Biochemist: The target is a MarR family transcriptional regulator from Actinomycetes.

Target sequence: MSSARGTSGVRADLAVEAAAIHVDRSALSVLLSLHTADRPLRIGEIAARMQVVGPHVTRQVNELERRGLVVRVTDPDDQRARLIEATPDSAKATERYIGAIIDWLADALADDITTRLTALDDEPPTASSG

Starting binder: SAKSILEAAFEILGSAAADLVAKELVKPLKSLLSDTGTSDATKKIVEEEIEEIKEFLEENADEEQVNIFEKVLKN

Backbone model:
């Protein structure tokens, strides 16, 4: 028995995450590939980075383009080639998503270091009182 | 632990995780090792964290990404 909150809540959460790039894993990998390359990429270059075949990337790019998250541009050095470029807004959103994840990971590592250091210093038996 | 933190990073960031971990997490750790204000106990723990990250990358990333990590440690 499904509840309205269970179904509608999941869809609402995905809509709220749209400002933080709410895409499936494959589409996110396209945006991450463009971000780390820091330049427009050919479909084949994206496919190599993701270790998938070109038609898979084309499907993801078509969906991203439909949503206004990437554009296709012609390579000025090779007019047979199309490059995929993140739109300015999606590039900023991708950067914010990555930055938030990196900040969280850095904090988690700092906490882990502190915990290990505290464990080295605070191992004597204690008669503690509450 | 460093392992569980890195597992989360790879789950979230996918193939980009190795490059971002090396550049954004390991570099600050390396700076702690060269800082004369960092205690010997802290440096030892930081070295252990870096070794755990290296081992994780060897199991979960390709050889080129591990080589990038090692270059960040040297420079």
């Amino acid at each position: 028995m499904s509840s309205a909150r269970g179904t509608s809540g999941v869809r609402a959460d995905l809509a709220v995450e749209a400002a933080a790039i709410h895409v499936d894993r494959s589409a996110l990998s396209v945006l991450l590939s463009l971000h780390t390359a820091d330049r427009p990429l050919r479909i084949g270059e994206i496919a190599a980075r993701m270790q998938v075949v070109g038609p898979h990337v084309t499907r993801q790019v078509n969906e991203l383009e439909r949503r206004g998250l990437v554009v296709r541009v012609t390579d000025p050095d090779d007019q047979r080639a199309r490059l995929i470029e993140a739109t300015p807004d999606s590039a900023k959103a991708t950067e914010r998503y990555i930055g938030a994840i990196i900040d969280w990971l850095a904090d988690a590592l700092a906490d882990d270091i502190t915990t290990r250091l505290t464990a080295l210093d605070d191992e004597p038996p204690t008669a503690s009182s509450g | 632990s460093a392992k569980s933190i890195l597992e989360a990073a790879f789950e979230i960031l996918g193939s980009a995780a190795a490059d971002l971990v090396a550049k954004e997490l390991v570099k600050p750790l390396k700076s702690l090792l060269s800082d004369t204000g960092t205690s010997d106990a802290t440096k030892k723990i930081v070295e252990e964290e870096i070794e755990e990250i290296k081992e994780f990358l060897e199991e979960n990333a390709d050889e080129e990404q591990v080589n990038i990590f090692e270059k960040v440690l040297k420079n």

Structural biologist: The structures and binding changes are all computed predictions, not measurements.

Biochemist: The first candidate puts asparagine in place of the binder's Ala8, which touches target Trp104, and glutamine in place of its Leu25, which touches target Leu105, Ala106 and Leu109. Stronger, weaker or unchanged?

Structural biologist: Weaker, as predicted. Both keep their partners and Gln25 adds backbone hydrogen bonds, but polar groups probably suit this greasy surface poorly.

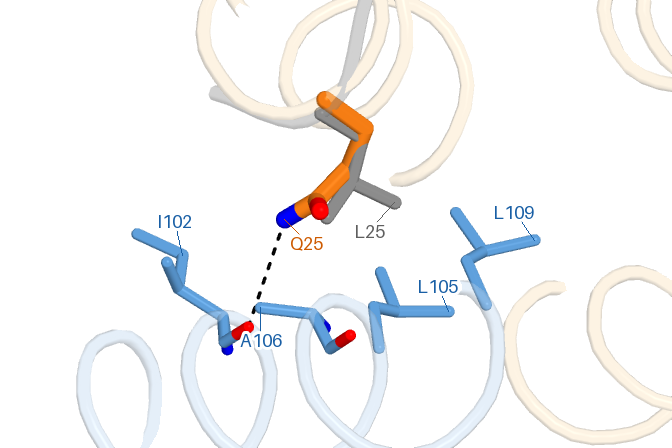
Glutamine in place of Leu25 near Ile102, Leu105, Ala106 and Leu109, with the old side chain gray, the new orange and target residues blue. Dashes in these pictures mark polar contacts in a single prediction; the text counts only contacts that most of the models share.

Biochemist: Is it bad news to put isoleucine in place of Leu13, against target Ile101, and alanine in place of Leu29, which grazes target Ile113?

Structural biologist: Yes, predicted binding suffers. Ile13 adds target Leu32 and Tyr97, but binder Ile12 loses Ile101 and Ala29 makes no lasting contact. Either mutation could disturb the packing.

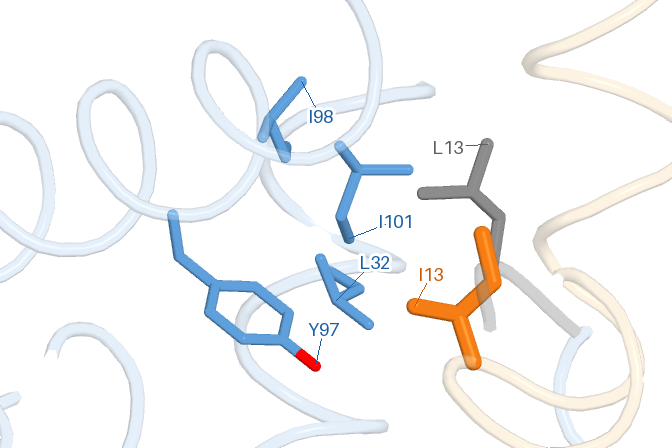
Isoleucine in place of Leu13, with target Leu32, Tyr97, Ile98 and Ile101.

Biochemist: Would glycine in place of Ala9, on target Leu105, and glutamine in place of Glu24, on target Ile102, be better or worse?

Structural biologist: Neither, in the model. Gly9 only brushes Leu105, while Gln24 still meets Ile102, suggesting that contact needs no charge.

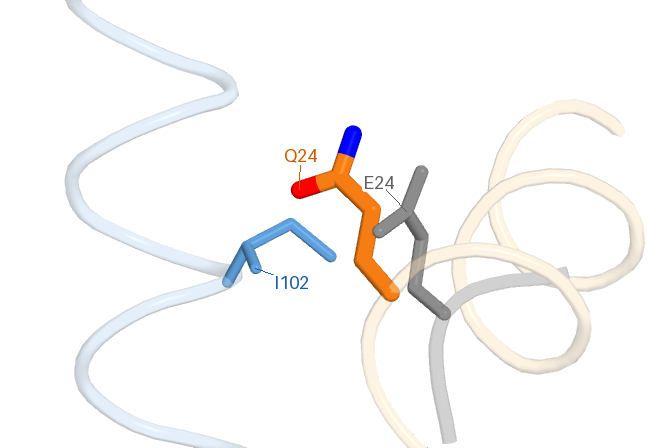
Glutamine in place of Glu24, beside target Ile102.

Biochemist: Binder Ile12 touches target Ile101 and Trp104, Leu20 touches Ile98, and Glu52 pairs with Arg116. Would threonine, lysine and arginine in their respective places disrupt binding?

Structural biologist: Yes, predicted binding falls sharply, with no reliable pose. Plausibly, two hydrophobic contacts turn polar while a salt bridge becomes a repulsion.

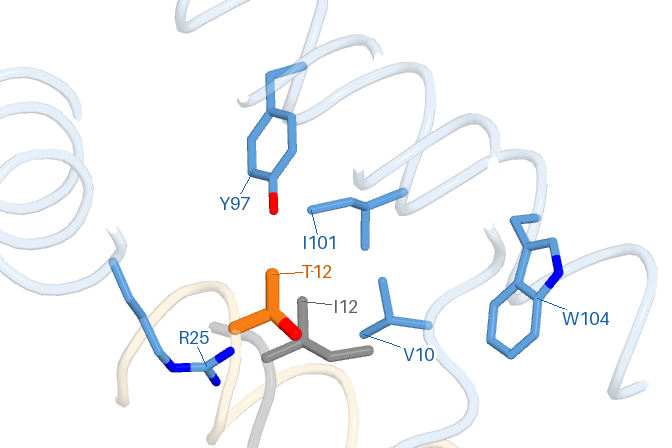
Threonine in place of Ile12, with target Tyr97, Ile101 and Trp104.

Biochemist: Does arginine in place of Ala9, on target Leu105, help or hurt alongside tryptophan in place of Glu52, target Arg116's partner?

Structural biologist: The pair is predicted to hurt badly, leaving the pose uncertain. Arginine may crowd a tight spot, and tryptophan cannot form the salt bridge.

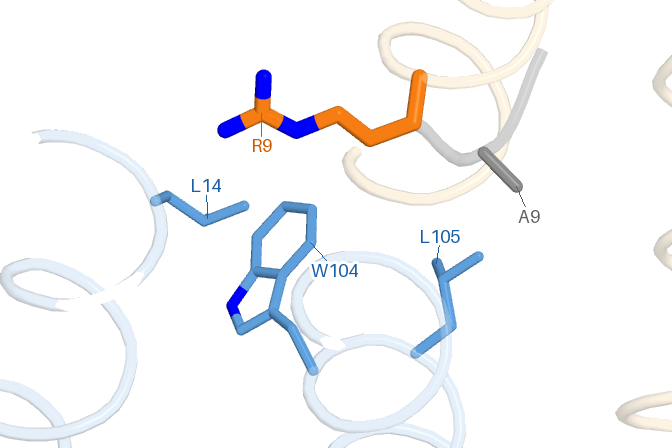
Arginine in place of Ala9, with target Leu14, Trp104 and Leu105.

Biochemist: Now valine in place of Ala41, which grazes target Leu117, and glutamine in place of Glu49, which touches target Ile113 and pairs with Arg116 but lies near negative Asp112. Stronger, weaker or unchanged?

Structural biologist: Essentially unchanged, by prediction. Val41 stays peripheral. Gln49 hydrogen-bonds to Asp112 and Leu109's backbone, so relieved repulsion may offset the lost salt bridge.

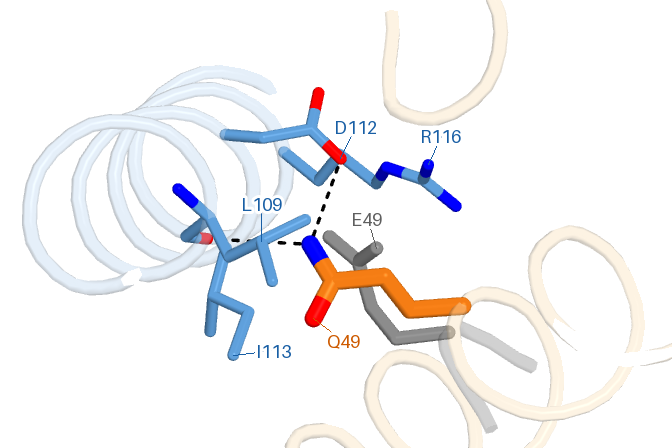
Glutamine in place of Glu49, with target Leu109, Asp112, Ile113 and Arg116.

Biochemist: Is histidine in place of that same Glu49 bad news, together with glutamate in place of Ala16, which skims target Leu32 and Thr36?

Structural biologist: No, predicted binding rises, and this becomes the working design. Glu16 settles against both, hydrogen-bonds to target Ser33 and forms a salt bridge with target Arg49. His49 lies against Leu109 and Ile113 and hydrogen-bonds to Asp112. Both seem to complement their polar neighbors.

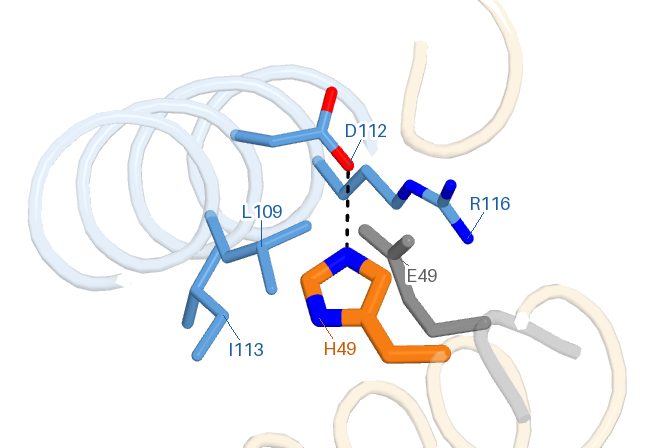
Histidine in place of Glu49, with target Leu109, Asp112, Ile113 and Arg116.

Biochemist: Take alanine in place of Ile12, now touching target Ser8, Arg11, Ala12 and Ile101; proline in place of Ser15, hydrogen-bonded to target Arg49's backbone; and arginine in place of Lys44, which has no regular partner. Better or worse?

Structural biologist: Much worse, in the model. Binder Ala12 keeps Ile101 and gains a backbone hydrogen bond with Tyr97, and Arg44 stays unengaged. Pro15 loses its hydrogen bond and might distort the loop.

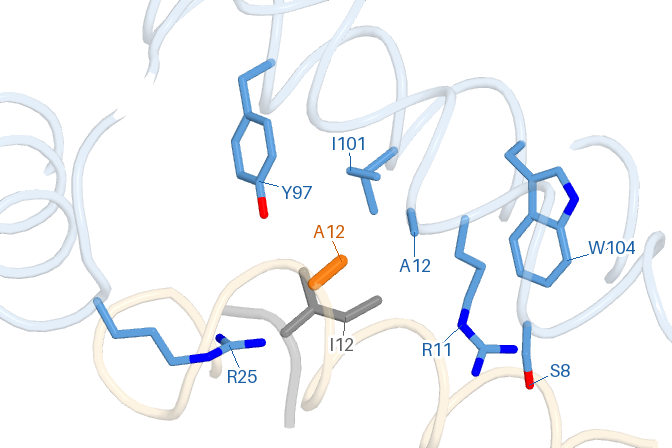
Alanine in place of Ile12, with target Ser8, Arg11, Ala12, Tyr97 and Ile101.

Biochemist: Would lysine in place of Val21 and alanine in place of binder Leu32 disrupt binding? The originals only graze target Leu105 and Ile113, respectively.

Structural biologist: Yes, severely, by prediction, and no dependable pose emerges. Such slight contacts don't explain it; perhaps these residues support the binder's fold.

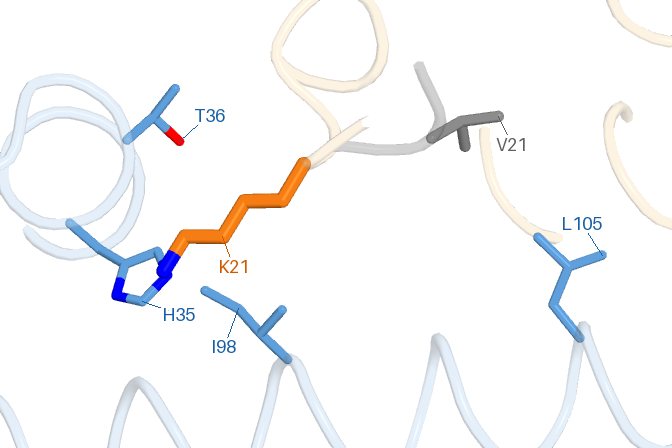
Lysine in place of Val21, laid onto the earlier design's pose, with target His35, Thr36, Ile98 and Leu105.

Biochemist: Does glycine in place of Leu13, on target Ile101, help or hurt with asparagine in place of Glu48, which pairs with target Arg116?

Structural biologist: Predicted binding drops steeply, and the placement is uncertain. The mutations remove a hydrophobic side chain and a charge, and glycine may loosen the helix.

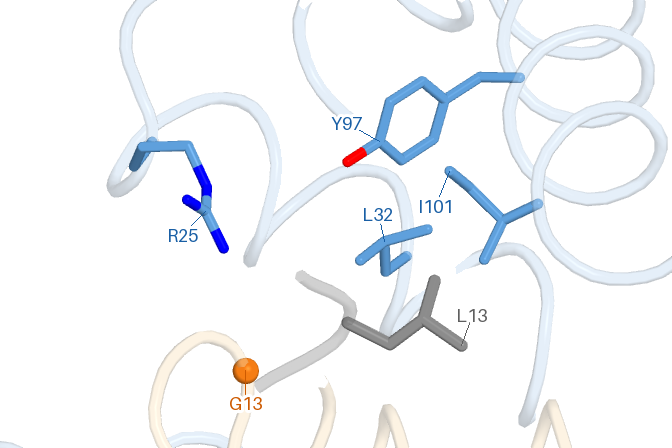
Glycine in place of Leu13, laid onto the earlier design's pose, with target Leu32, Tyr97 and Ile101.

Biochemist: Alanine in place of Ile12 returns, with glutamate in place of Ala8, on target Ser8 and Trp104, and tyrosine in place of Thr42, which skims target Ile113 and Leu117. Stronger, weaker or unchanged?

Structural biologist: Stronger, as computed, and all three enter the working design. Glu8 touches target Arg11 and Trp104 and hydrogen-bonds to the backbone of Val10 and Arg11. Tyr42 rests against Ile113 and Leu117, probably adding hydrophobic cover. Binder Ala12 again bonds to Tyr97, so its earlier setback likely depended on the accompanying mutations.

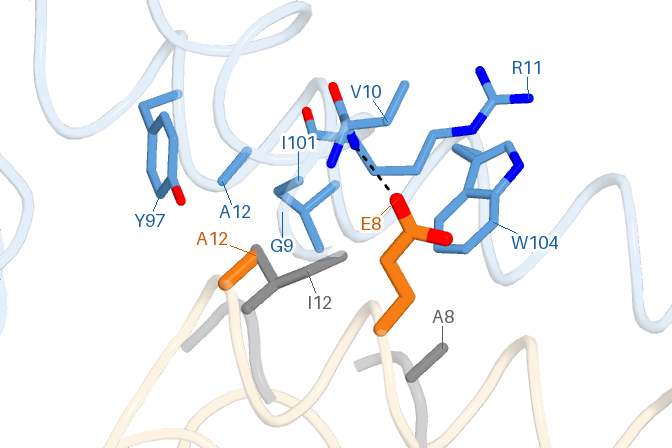
Alanine in place of Ile12 and glutamate in place of Ala8, with target Val10, Arg11, Tyr97, Ile101 and Trp104.

Biochemist: Is lysine in place of Glu11, which bonds to target Ser8 and Arg25, bad news with alanine in place of Glu16, partner of target Ser33 and Arg49?

Structural biologist: Yes, predicted binding suffers. Lys11 finds no stable partner and Ala16 merely skims the target. Losing both salt bridges is the likely cost.

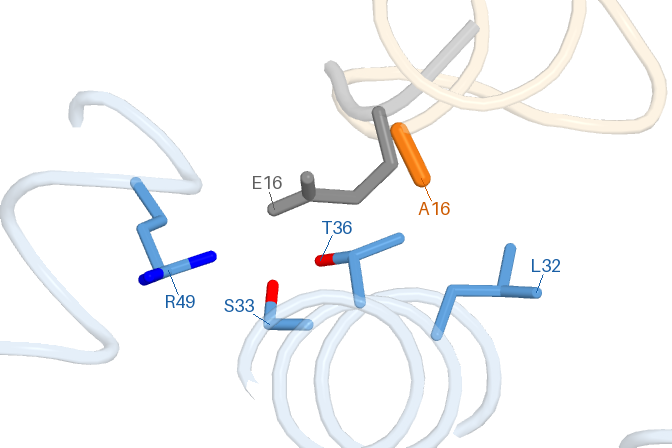
Alanine in place of Glu16, with target Leu32, Ser33, Thr36 and Arg49.

Biochemist: Would tyrosine in place of Glu24, on target Ile102, and methionine in place of Leu29, grazing target Leu109, be better or worse?

Structural biologist: Better, in the model, and both join the working design. Tyr24 covers target Ile98 and Ile102 and hydrogen-bonds to His35, as suits a ring with a polar tip. Met29 remains marginal, so tyrosine is the likelier contributor, though untested alone.

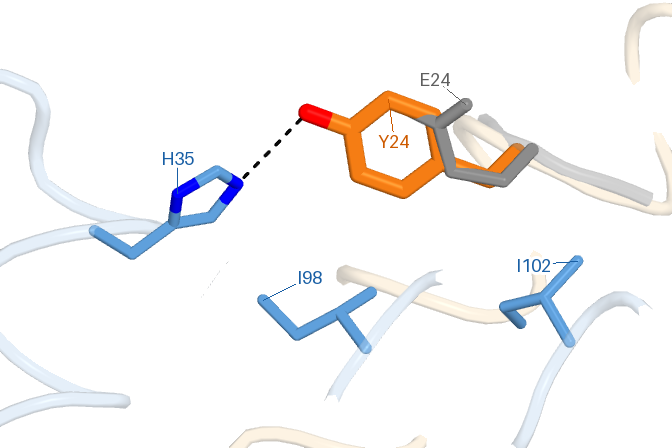
Tyrosine in place of Glu24, with target His35, Ile98 and Ile102.

Biochemist: Would methionine in place of Ile5, on target Trp104, Leu105 and Ala108, disrupt binding alongside phenylalanine in place of Glu8, on target Arg11 and Trp104?

Structural biologist: No, predicted binding looks undisturbed, and the working design stays. Phe8 adds Val10, Leu14 and Ile101, while Met5 loses Leu105, so gains and losses may cancel.

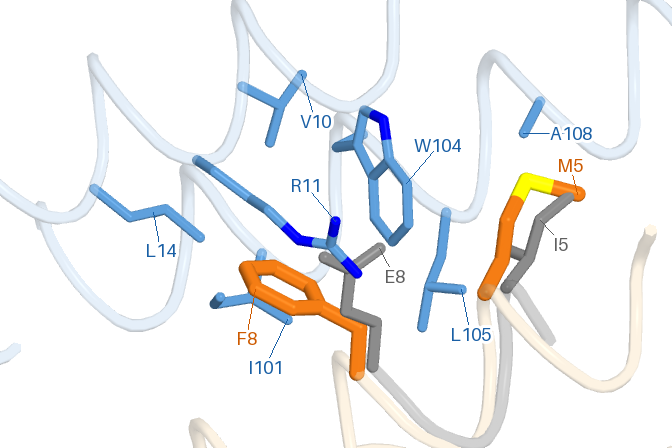
Phenylalanine in place of Glu8 and methionine in place of Ile5, with target Val10, Arg11, Leu14, Ile101, Trp104 and Leu105.

Biochemist: Does methionine in place of Glu16, now bonded to target Ser33, Thr36 and Arg49, help or hurt with asparagine in place of His49, on target Leu109, Asp112 and Ile113?

Structural biologist: It is predicted to hurt. Met16 keeps its neighbors without the polar bonds, and Asn49 hardly reaches the target. Either loss could matter.

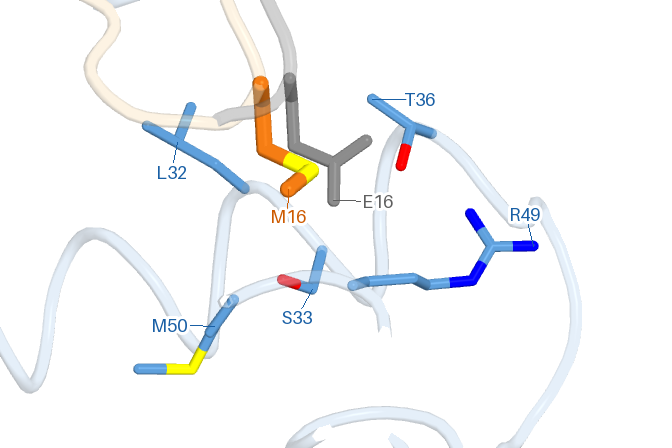
Methionine in place of Glu16, with target Leu32, Ser33, Thr36 and Arg49.

Biochemist: Consider aspartate in place of Glu11, now just grazing target Ser8 and Arg25; glutamine in place of Tyr24, on target His35, Ile98 and Ile102; and alanine in place of Leu25, on target Leu105 and Ala106. Stronger, weaker or unchanged?

Structural biologist: Far weaker, by prediction. Asp11 hydrogen-bonds to Ser8 and Gly9's backbone, but Gln24 retains only Ile102 and Ala25 just brushes Leu109. The lost hydrophobic packing probably dominates.

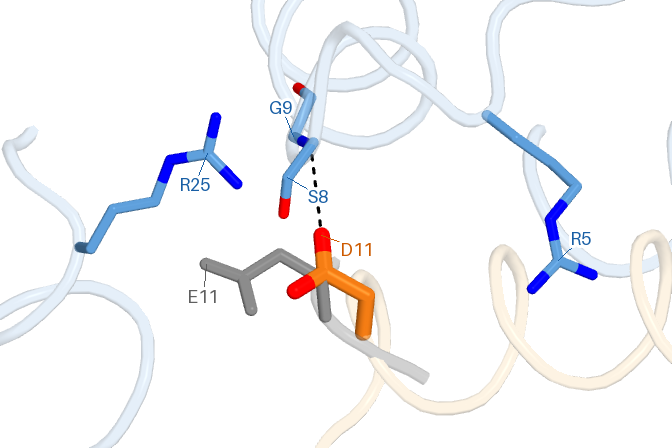
Aspartate in place of Glu11, with target Ser8, Gly9 and Arg25.

Biochemist: Is it bad news to put tyrosine in place of Glu16 and glutamine in place of Glu48? The glutamates pair with target Arg49 and Arg116, respectively.

Structural biologist: Yes, predicted binding suffers. Tyr16 still hydrogen-bonds to Ser33, and Gln48 to Arg116, but neutral bonds apparently cannot replace the salt bridges.

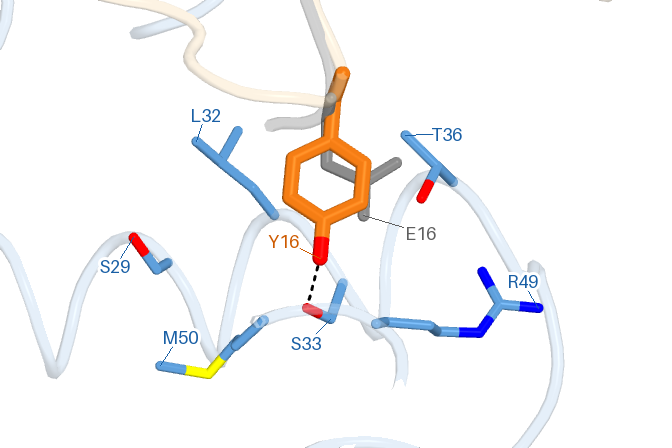
Tyrosine in place of Glu16, with target Leu32, Ser33, Thr36 and Arg49.

Biochemist: Would alanine in place of Leu13, on target Ile101, and isoleucine in place of Glu48, target Arg116's partner, be better or worse?

Structural biologist: Much worse, as modelled. Ala13 loses Ile101 and Ile48 scarcely meets Arg116, so lost packing and lost charge pairing may both contribute.

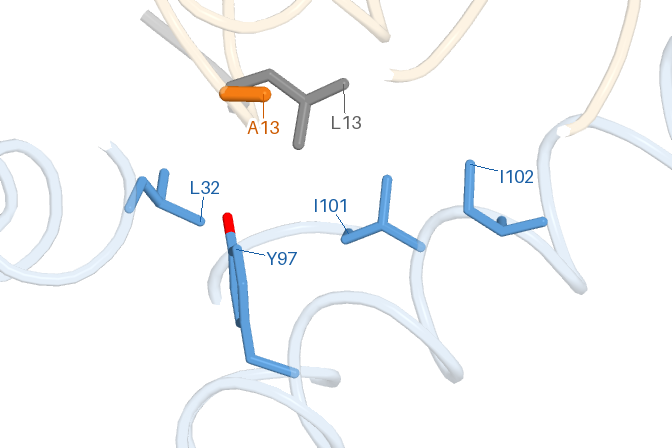
Alanine in place of Leu13, with target Leu32, Tyr97, Ile101 and Ile102.

Biochemist: Which design comes out best?

Structural biologist: The working design with Glu8, Ala12, Glu16, Tyr24, Met29, Tyr42 and His49. It is predicted to bind far better than the start, with a confidently modelled interface.

Final binder: SAKSILEEAFEALGSEAADLVAKYLVKPMKSLLSDTGTSDAYKKIVEEHIEEIKEFLEENADEEQVNIFEKVLKN

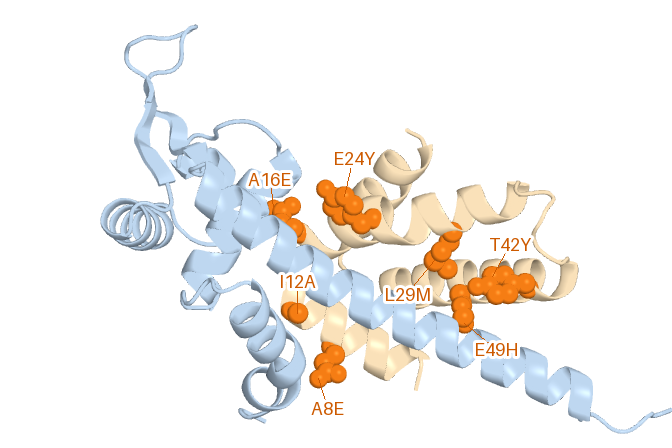
The final complex, with the target pale blue, the binder pale orange and side chains that differ from the start as orange spheres.

Biochemist: What does this target want from a binder?

Structural biologist: The predictions favor hydrophobic side chains at binder positions 5, 13, 20, 25, 42 and 45, covering the target from Ile98 to Leu117, with small residues at 9 and 12 and tyrosine at 24. Around these, they favor Glu16 facing target Arg49, Glu48 and Glu52 facing Arg116, and His49 beside Asp112. Position 8 accepts glutamate or phenylalanine.

Since mutations came in groups, individual roles are inferred. Still, the predictions argue against shrinking Leu13 or Leu25, removing those three paired negative charges, putting proline at 15, or placing positive charges at 9, 20 or 21.